# Pairing a minibinder with a strand edge of GTP cyclohydrolase 1

An exposed β-strand poses a chemical problem. Its backbone amides and carbonyls already hydrogen-bond to water, so a binder must replace those bonds in good geometry while fitting its side chains to the charged and nonpolar groups alongside. Here the strand belongs to a bacterial GTP cyclohydrolase 1, and its partner is a 69-residue minibinder.

Target sequence: MLDPHARAAAEEHLRELLKVFGHDIDREGLVDTPRRYVRFLEQFLVPEEFDFTSFSKENYDQMIVQRDVPFYSICEHHLVPFFGVGTIAYIPDRRIVGLSKLARCLRFHAAGLQNQERITMATASRLQEALEPKGVAVILQARHLCMEMRGIKAYGATTITSEVIGAFRDQNRTRGELLSLISQGQK

Starting binder sequence: DKQKVTKKGKLLITQVFENDKKRGSDRYYELVVDLNKVGSDLPEEEQIKEIVKEFFQMHGVPQPPYKVQ

Every structure here is a computed model, and every effect on binding is predicted from such models rather than measured.

In the starting design, the binder's third strand runs beside the target's, with the backbones of binder D26, Y28, E30 and V32 bonded to target V164, S162, I160 and T158, respectively. The binder loop from K37 to S40 meets the target loop from I152 to Y155, and the binder's helix lies against target H144, C146, M147 and R150. Each design below is made from the running best and compared with it, beginning with the starting sequence.

## The paired strand and its neighboring loop

If the binder is edited by D26N/G39M, it is predicted to bind about as strongly as before. Binder N26 keeps the backbone bond to target V164 and still rests against R169, but a neutral amide cannot form the aspartate's salt bridge. In the loop, M39 keeps glycine's backbone bond to target K153 and adds packing there, while its bond to target I152 disappears, as does the contact between binder S40 and I152. These changes may be minor or may cancel. Neither edit is kept.

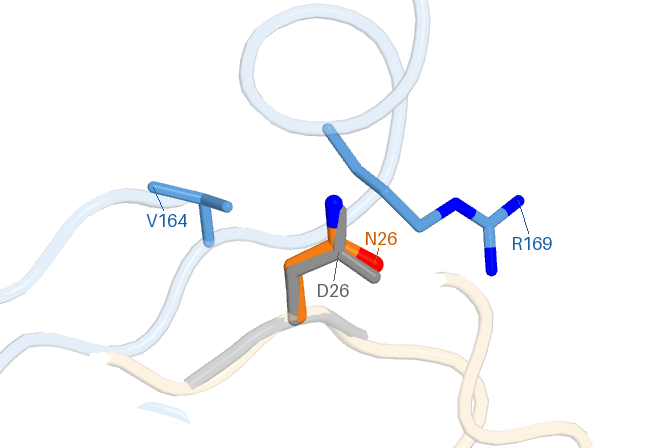
D26N beside target V164 and R169, with the old side chain in gray, the new one in orange and target residues in blue. These views use one predicted model apiece and draw its polar contacts as dashes; only those that persist from model to model count as bonds in the text.

With S25G/L31Y, the binder is expected to bind less tightly. Both positions lie on the paired strand, where S25 hydrogen-bonds to target E163 and L31 leans on target M147. The variant cannot be placed reliably, so its contacts are unknown. Glycine removes a hydroxyl and makes a strand more flexible, while tyrosine may be too bulky beside M147. Either could be responsible, and both are dropped.

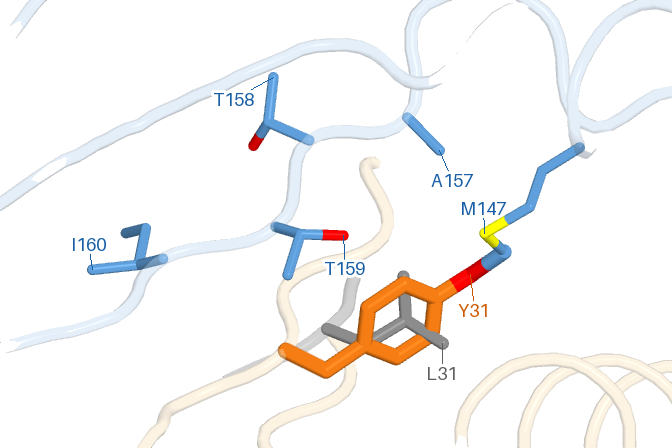
L31Y with target M147 and the stretch from A157 to I160.

The D26A substitution is predicted to be roughly neutral for affinity. Alanine loses the salt bridge to target R169 but still touches that residue and keeps the backbone bond to V164. Because this edit stands alone, it suggests that the charge pair contributes little, as is common where water competes for both partners. The starting design remains the running best.

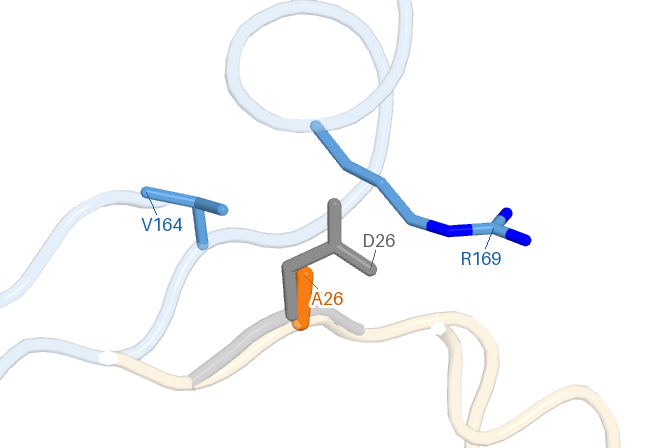
D26A beside target V164 and R169.

Against the target, V33M/V38F makes for a worse binder in the models. Binder V33, on the strand, touches target A154, and V38, in the loop, touches both I152 and A154. No dependable arrangement emerges for the variant. A long methionine or a broad phenyl ring might crowd a space that compact valines fit, but the pair does not tell us which. The valines stay.

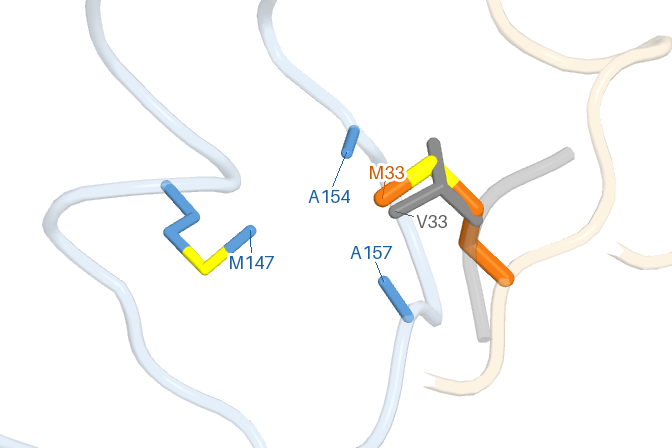
V33M near target M147, A154 and A157.

With K37V, the binder's predicted hold on the target loosens. Binder K37 forms a backbone hydrogen bond with target Y155 and also lies against it, whereas the valine's placement is uncertain. Lysine has a long hydrocarbon stem that can cover an aromatic ring. A short, β-branched valine may lack that reach or bend the loop differently. Lysine is retained.

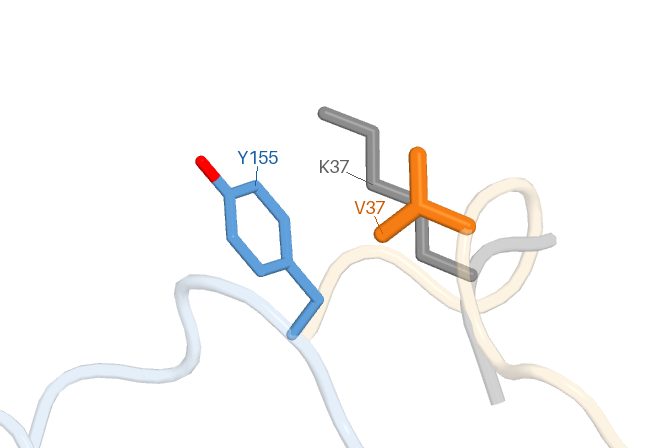
K37V beside target Y155.

When G24E/Q57S is modeled, the stability of the complex is essentially unaffected. Binder G24 only grazes the target around V164 and R169, while E24 gains a backbone hydrogen bond to R169, as does its binder neighbor R23. On the helix, S57 preserves glutamine's backbone bond to target H77. Added hydrogen bonds need not bring a net gain, since each replaces a bond to water. The edits are not carried forward.

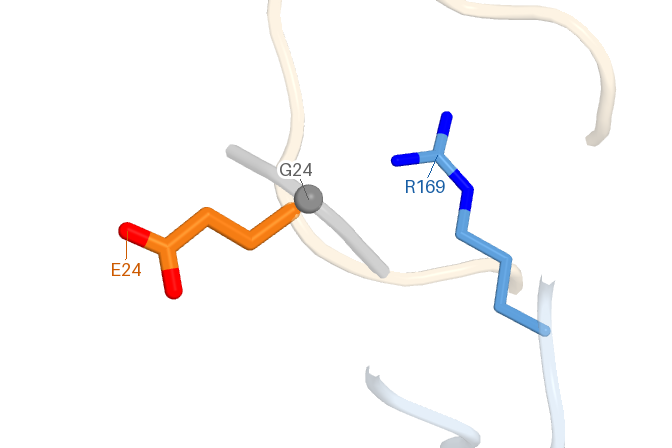
G24E beside target R169.

Edited by R23S/Y28K, the binder is expected to bind just about as strongly. Binder R23 only brushes target E163, and serine finds no lasting contact. K28 keeps tyrosine's backbone bond to target S162, although binder E30 stops packing against I160. Position 28 appears to serve mainly through its main chain, which would explain why such different side chains are tolerated. The running best is unchanged.

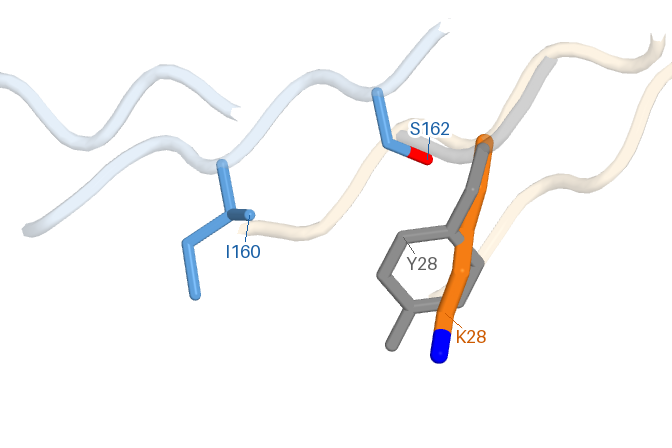
Y28K with target I160 and S162.

With G24I/G39I, binding is predicted to be less tight. Binder G24 sits at the fringe of the site, while G39 makes backbone bonds to target I152 and K153. The modeling does not settle on a bound structure for the variant. Glycine allows backbone angles that isoleucine resists, but glutamate at 24 and methionine at 39 were tolerated in other pairs, so β-branching is a likelier problem than the loss of glycine alone. Both glycines stay.

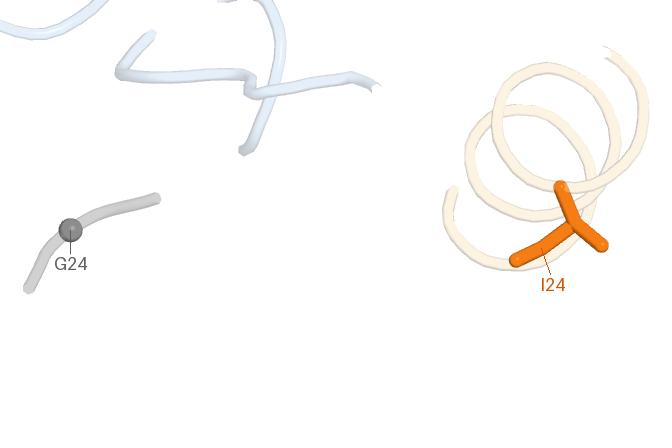
G24I, with the variant laid onto the earlier design's pose and no target residue near enough to draw.

## The surface around target E117

The Y29L substitution greatly enhances predicted affinity. Binder Y29, in the middle of the paired strand, hydrogen-bonds to target E117 and lies against E117 and T161. Leucine gives up that bond and only skims target T159, I160 and T161. Elsewhere, binder R23 now reaches a target helix, bonding to S125 and the backbone of M121 and resting against M121.

The sparse local contacts do not explain so large a gain. One possibility is that removing the bulky ring lets the binder seat itself better overall. The Y29L design becomes the running best.

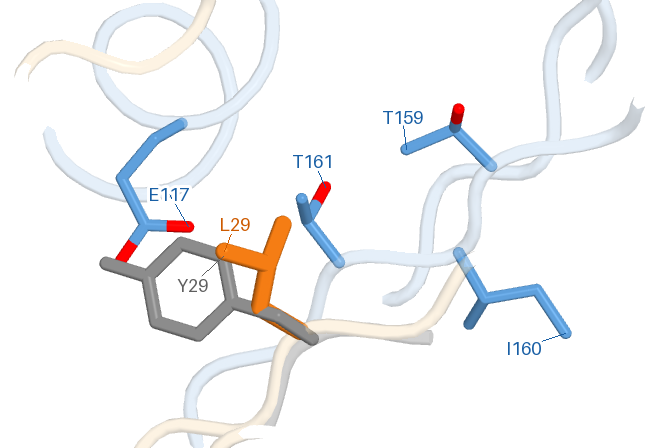
Y29L among target E117, T159, I160 and T161.

D26L/R27L makes for a far worse binder by prediction. In the running best, D26 bonds to the backbone of target V164 and touches R169, while R27 forms a salt bridge with target E117 and stretches across M121 and E163. Neither leucine can be located with confidence. Since position 26 has already tolerated losing its charge, suspicion falls on the missing arginine, although leucine's bulk at 26 could also matter. Both edits are discarded.

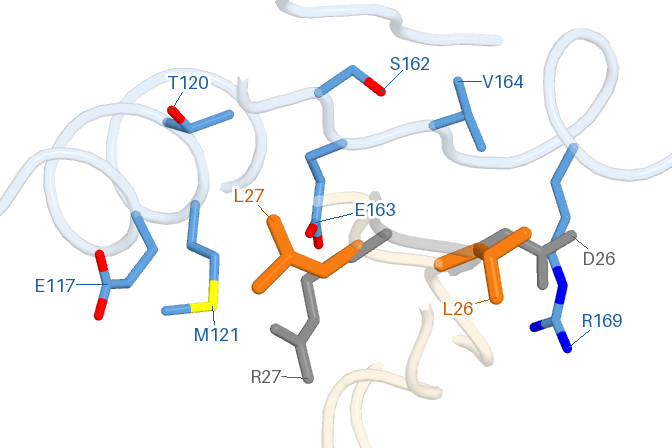
R27L and D26L with target residues including E117, M121, E163, V164 and R169.

With H59N, the modeled hold on the target tightens. Histidine at this helix position rests against target Q116. Asparagine instead hydrogen-bonds to the backbone of E117 and sits against that residue. Binder L29 also gains packing with target E117 and T161, and binder L31 with A157. A small amide seems well suited to this exposed piece of main chain, and may let the strand settle closer. H59N joins Y29L in the running best.

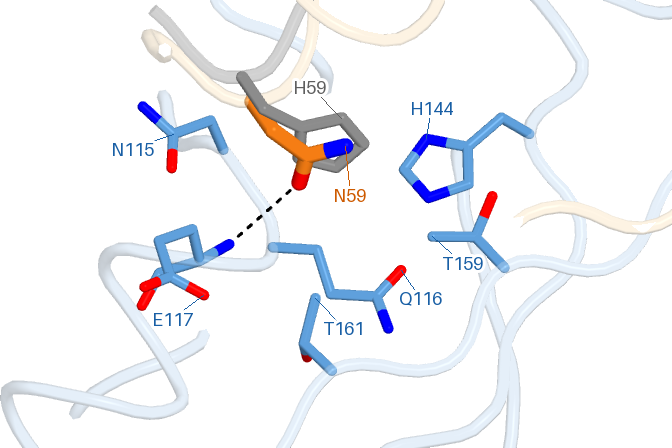
H59N with target N115, Q116, E117, H144, T159 and T161.

When I51R/N59Y is modeled, the complex is greatly destabilized. Binder I51 offers a nonpolar surface to target I152, and N59 supplies the bond to the E117 backbone. The variant yields no trustworthy structure to inspect. Arginine would bring a charge to a hydrophobic contact, and tyrosine would put a large ring in place of a small amide, so either helix edit could do harm. Neither is kept.

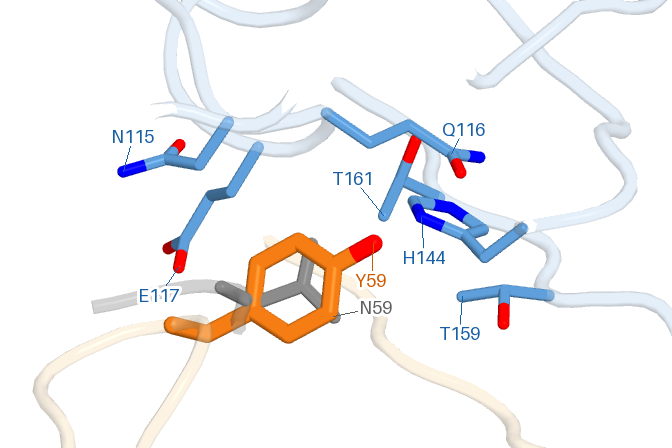
N59Y with target N115, Q116, E117, H144, T159 and T161.

## The ends of the strand and the surface around target M147

If the binder carries K4I/L31N, it is predicted to bind about as strongly. Position 4, on the binder's first strand, has no persistent target contact with either side chain. At 31, leucine's packing against target M147 and A157 gives way to a hydrogen bond from asparagine to the backbone of T158. This looks like an even trade of nonpolar contact for polar, though K4I could mask an effect. The running best stays as it is.

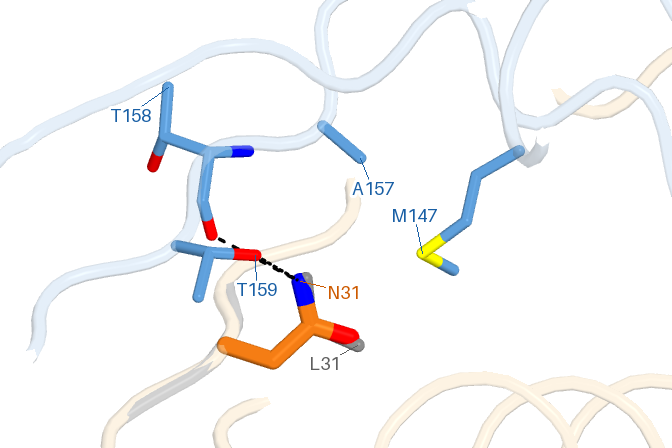
L31N with target M147, A157, T158 and T159.

With V38Y, the binder is expected to bind less tightly. Valine nestles against target I152 and A154, whereas tyrosine lies on K153 and A154 and hydrogen-bonds to the target backbone from K153 to Y155. Meanwhile, binder K37 loses its backbone bond to Y155, and binder L29 and L31 lose contact with target E117 and A157, respectively. The ring appears to make its own contacts at its neighbors' expense, which also fits the earlier pair containing V38F. Valine is retained.

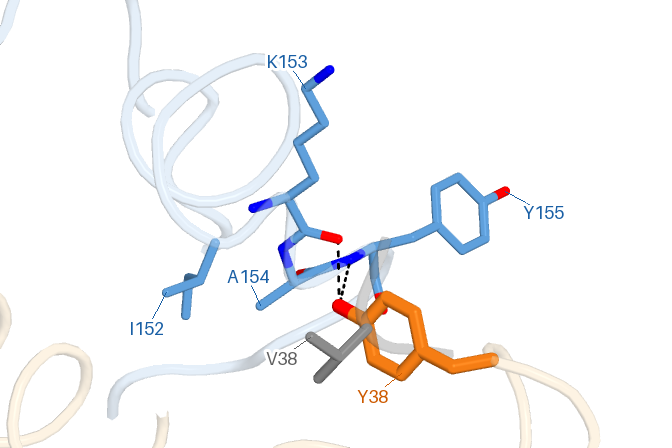
V38Y with target I152 through Y155, the old binder laid onto the new pose.

The D26Y substitution reduces computed affinity. Tyrosine keeps the backbone bond to target V164 and the contact with R169, and adds packing against V164, but binder L29 parts from target T161. Given that alanine and asparagine were tolerated here, size is a more plausible cause than lost charge: a large ring may shift the strand. Aspartate stays.

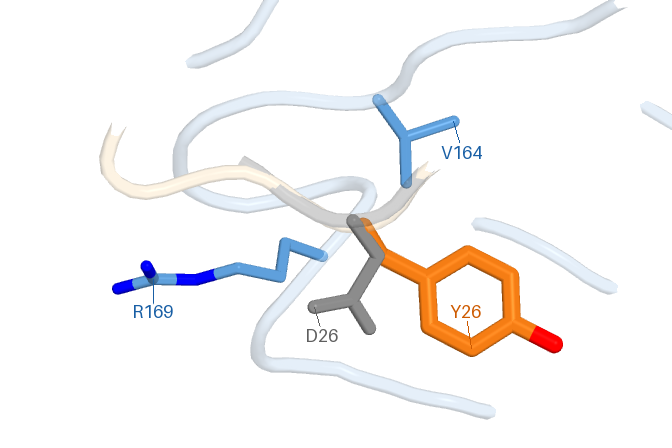
D26Y beside target V164 and R169.

## The binder's helix and the strand beside it

Against the target, E54Y makes for a binder of about the same predicted strength. Glutamate on the binder's helix forms a salt bridge with target R150. Tyrosine replaces this with a hydrogen bond to target H78 and packing against H78, C146 and M147. This mixed surface seems to accept either chemistry at similar value, and the edit is not carried forward.

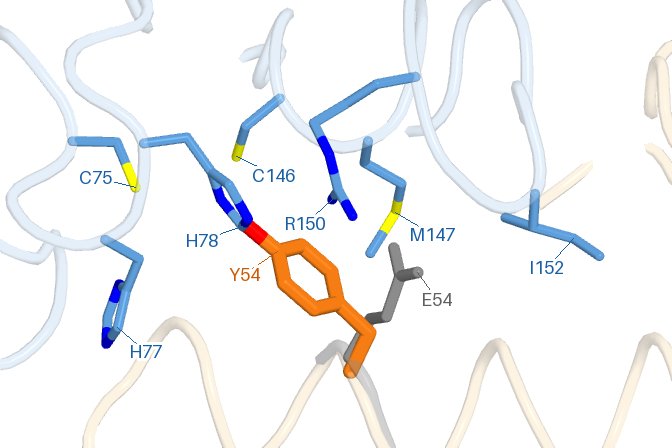
E54Y with target residues including H78, C146, M147 and R150.

With L31N/P64K, the binder's hold is predicted to tighten. N31 again exchanges packing against target M147 and A157 for a bond to the T158 backbone, and binder V33 loses touch with A154. Position 64, in a binder loop, makes no sustained target contact as proline or lysine.

The contacts do not explain why this pair fares differently from K4I/L31N. P64K might act through loop flexibility or overall charge, but neither edit is tested alone. Both enter the running best.

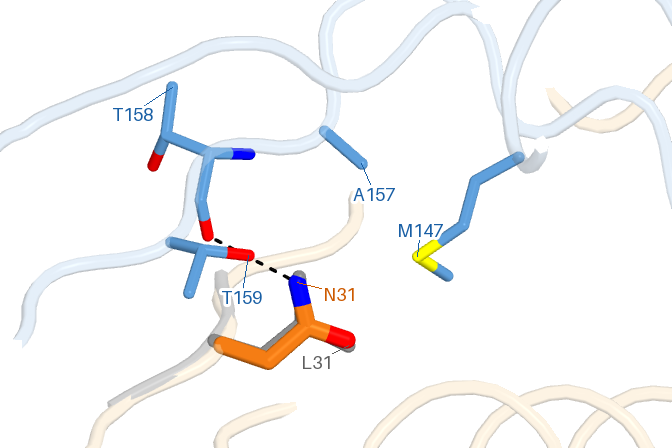
L31N beside target M147, A157, T158 and T159.

When E18I/N59Q is modeled, the complex is stabilized. Position 18, on the binder's second strand, has no regular contact with the target before or after. Q59 no longer packs against target E117 as asparagine did, but bonds to the backbones of both Q116 and E117, perhaps because it is one methylene longer.

Elsewhere, binder N31 gains packing with target M147, V33 regains A154, and G39 bonds to the I152 backbone, while binder M58 loses contact with target T159. Glutamine offers the more visible explanation, but isoleucine favors strands and could help by steadying the fold. Both edits are kept.

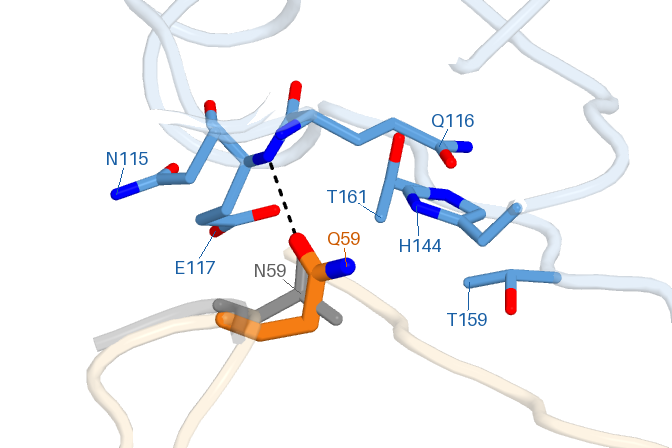
N59Q with target N115, Q116, E117, H144, T159 and T161.

## The whole interface

The best design overall carries E18I/Y29L/L31N/H59Q/P64K relative to the start. It is predicted to bind far more strongly, and its interface is modeled with confidence.

Final binder sequence: DKQKVTKKGKLLITQVFINDKKRGSDRYLENVVDLNKVGSDLPEEEQIKEIVKEFFQMQGVPQKPYKVQ

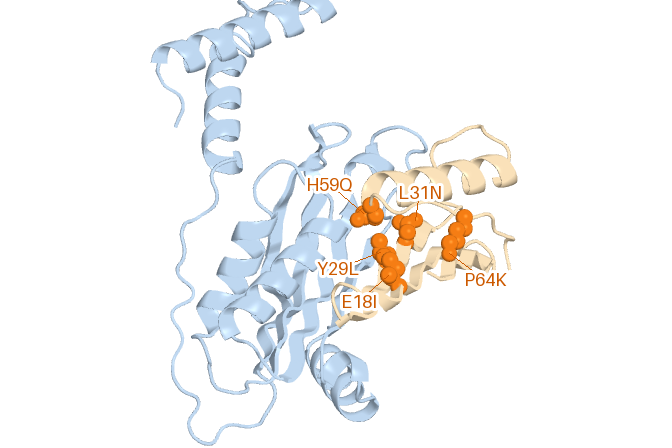
The final complex, with the target in pale blue, the binder in pale orange and side chains that differ from the start as orange spheres.

The predictions favor a binder whose backbone at 26, 28, 30 and 32 pairs with the target strand from V164 to T158. Along the binder's strand, they favor a small residue at 26, with charge optional, and leucine over tyrosine at 29, the clearest gain from a single edit. Position 31 accepts leucine against target M147 or asparagine bonded to the T158 backbone. The best model also keeps binder S25 against target E163, R27 paired with target E117, and R23 reaching target M121 and S125.

On the binder's helix, the predictions favor an amide at 59 that can reach the target backbone around Q116 and E117. Nonpolar I51 and M58 cover target I152 and the patch around M147, while position 54 takes glutamate or tyrosine. Facing the target loop, the favored binder keeps compact valines at 33 and 38, glycine at 39, and lysine at 37 against target Y155.

The models argue against tyrosine at binder positions 26, 29 and 38, and against valine at 37. Paired edits add more tentative warnings about losing S25 or R27, enlarging 33, charging 51, placing rings at 31 or 59, and putting isoleucine at 24 or 39. Across this site, they favor side chains that fit without disturbing the contacts of their neighbors.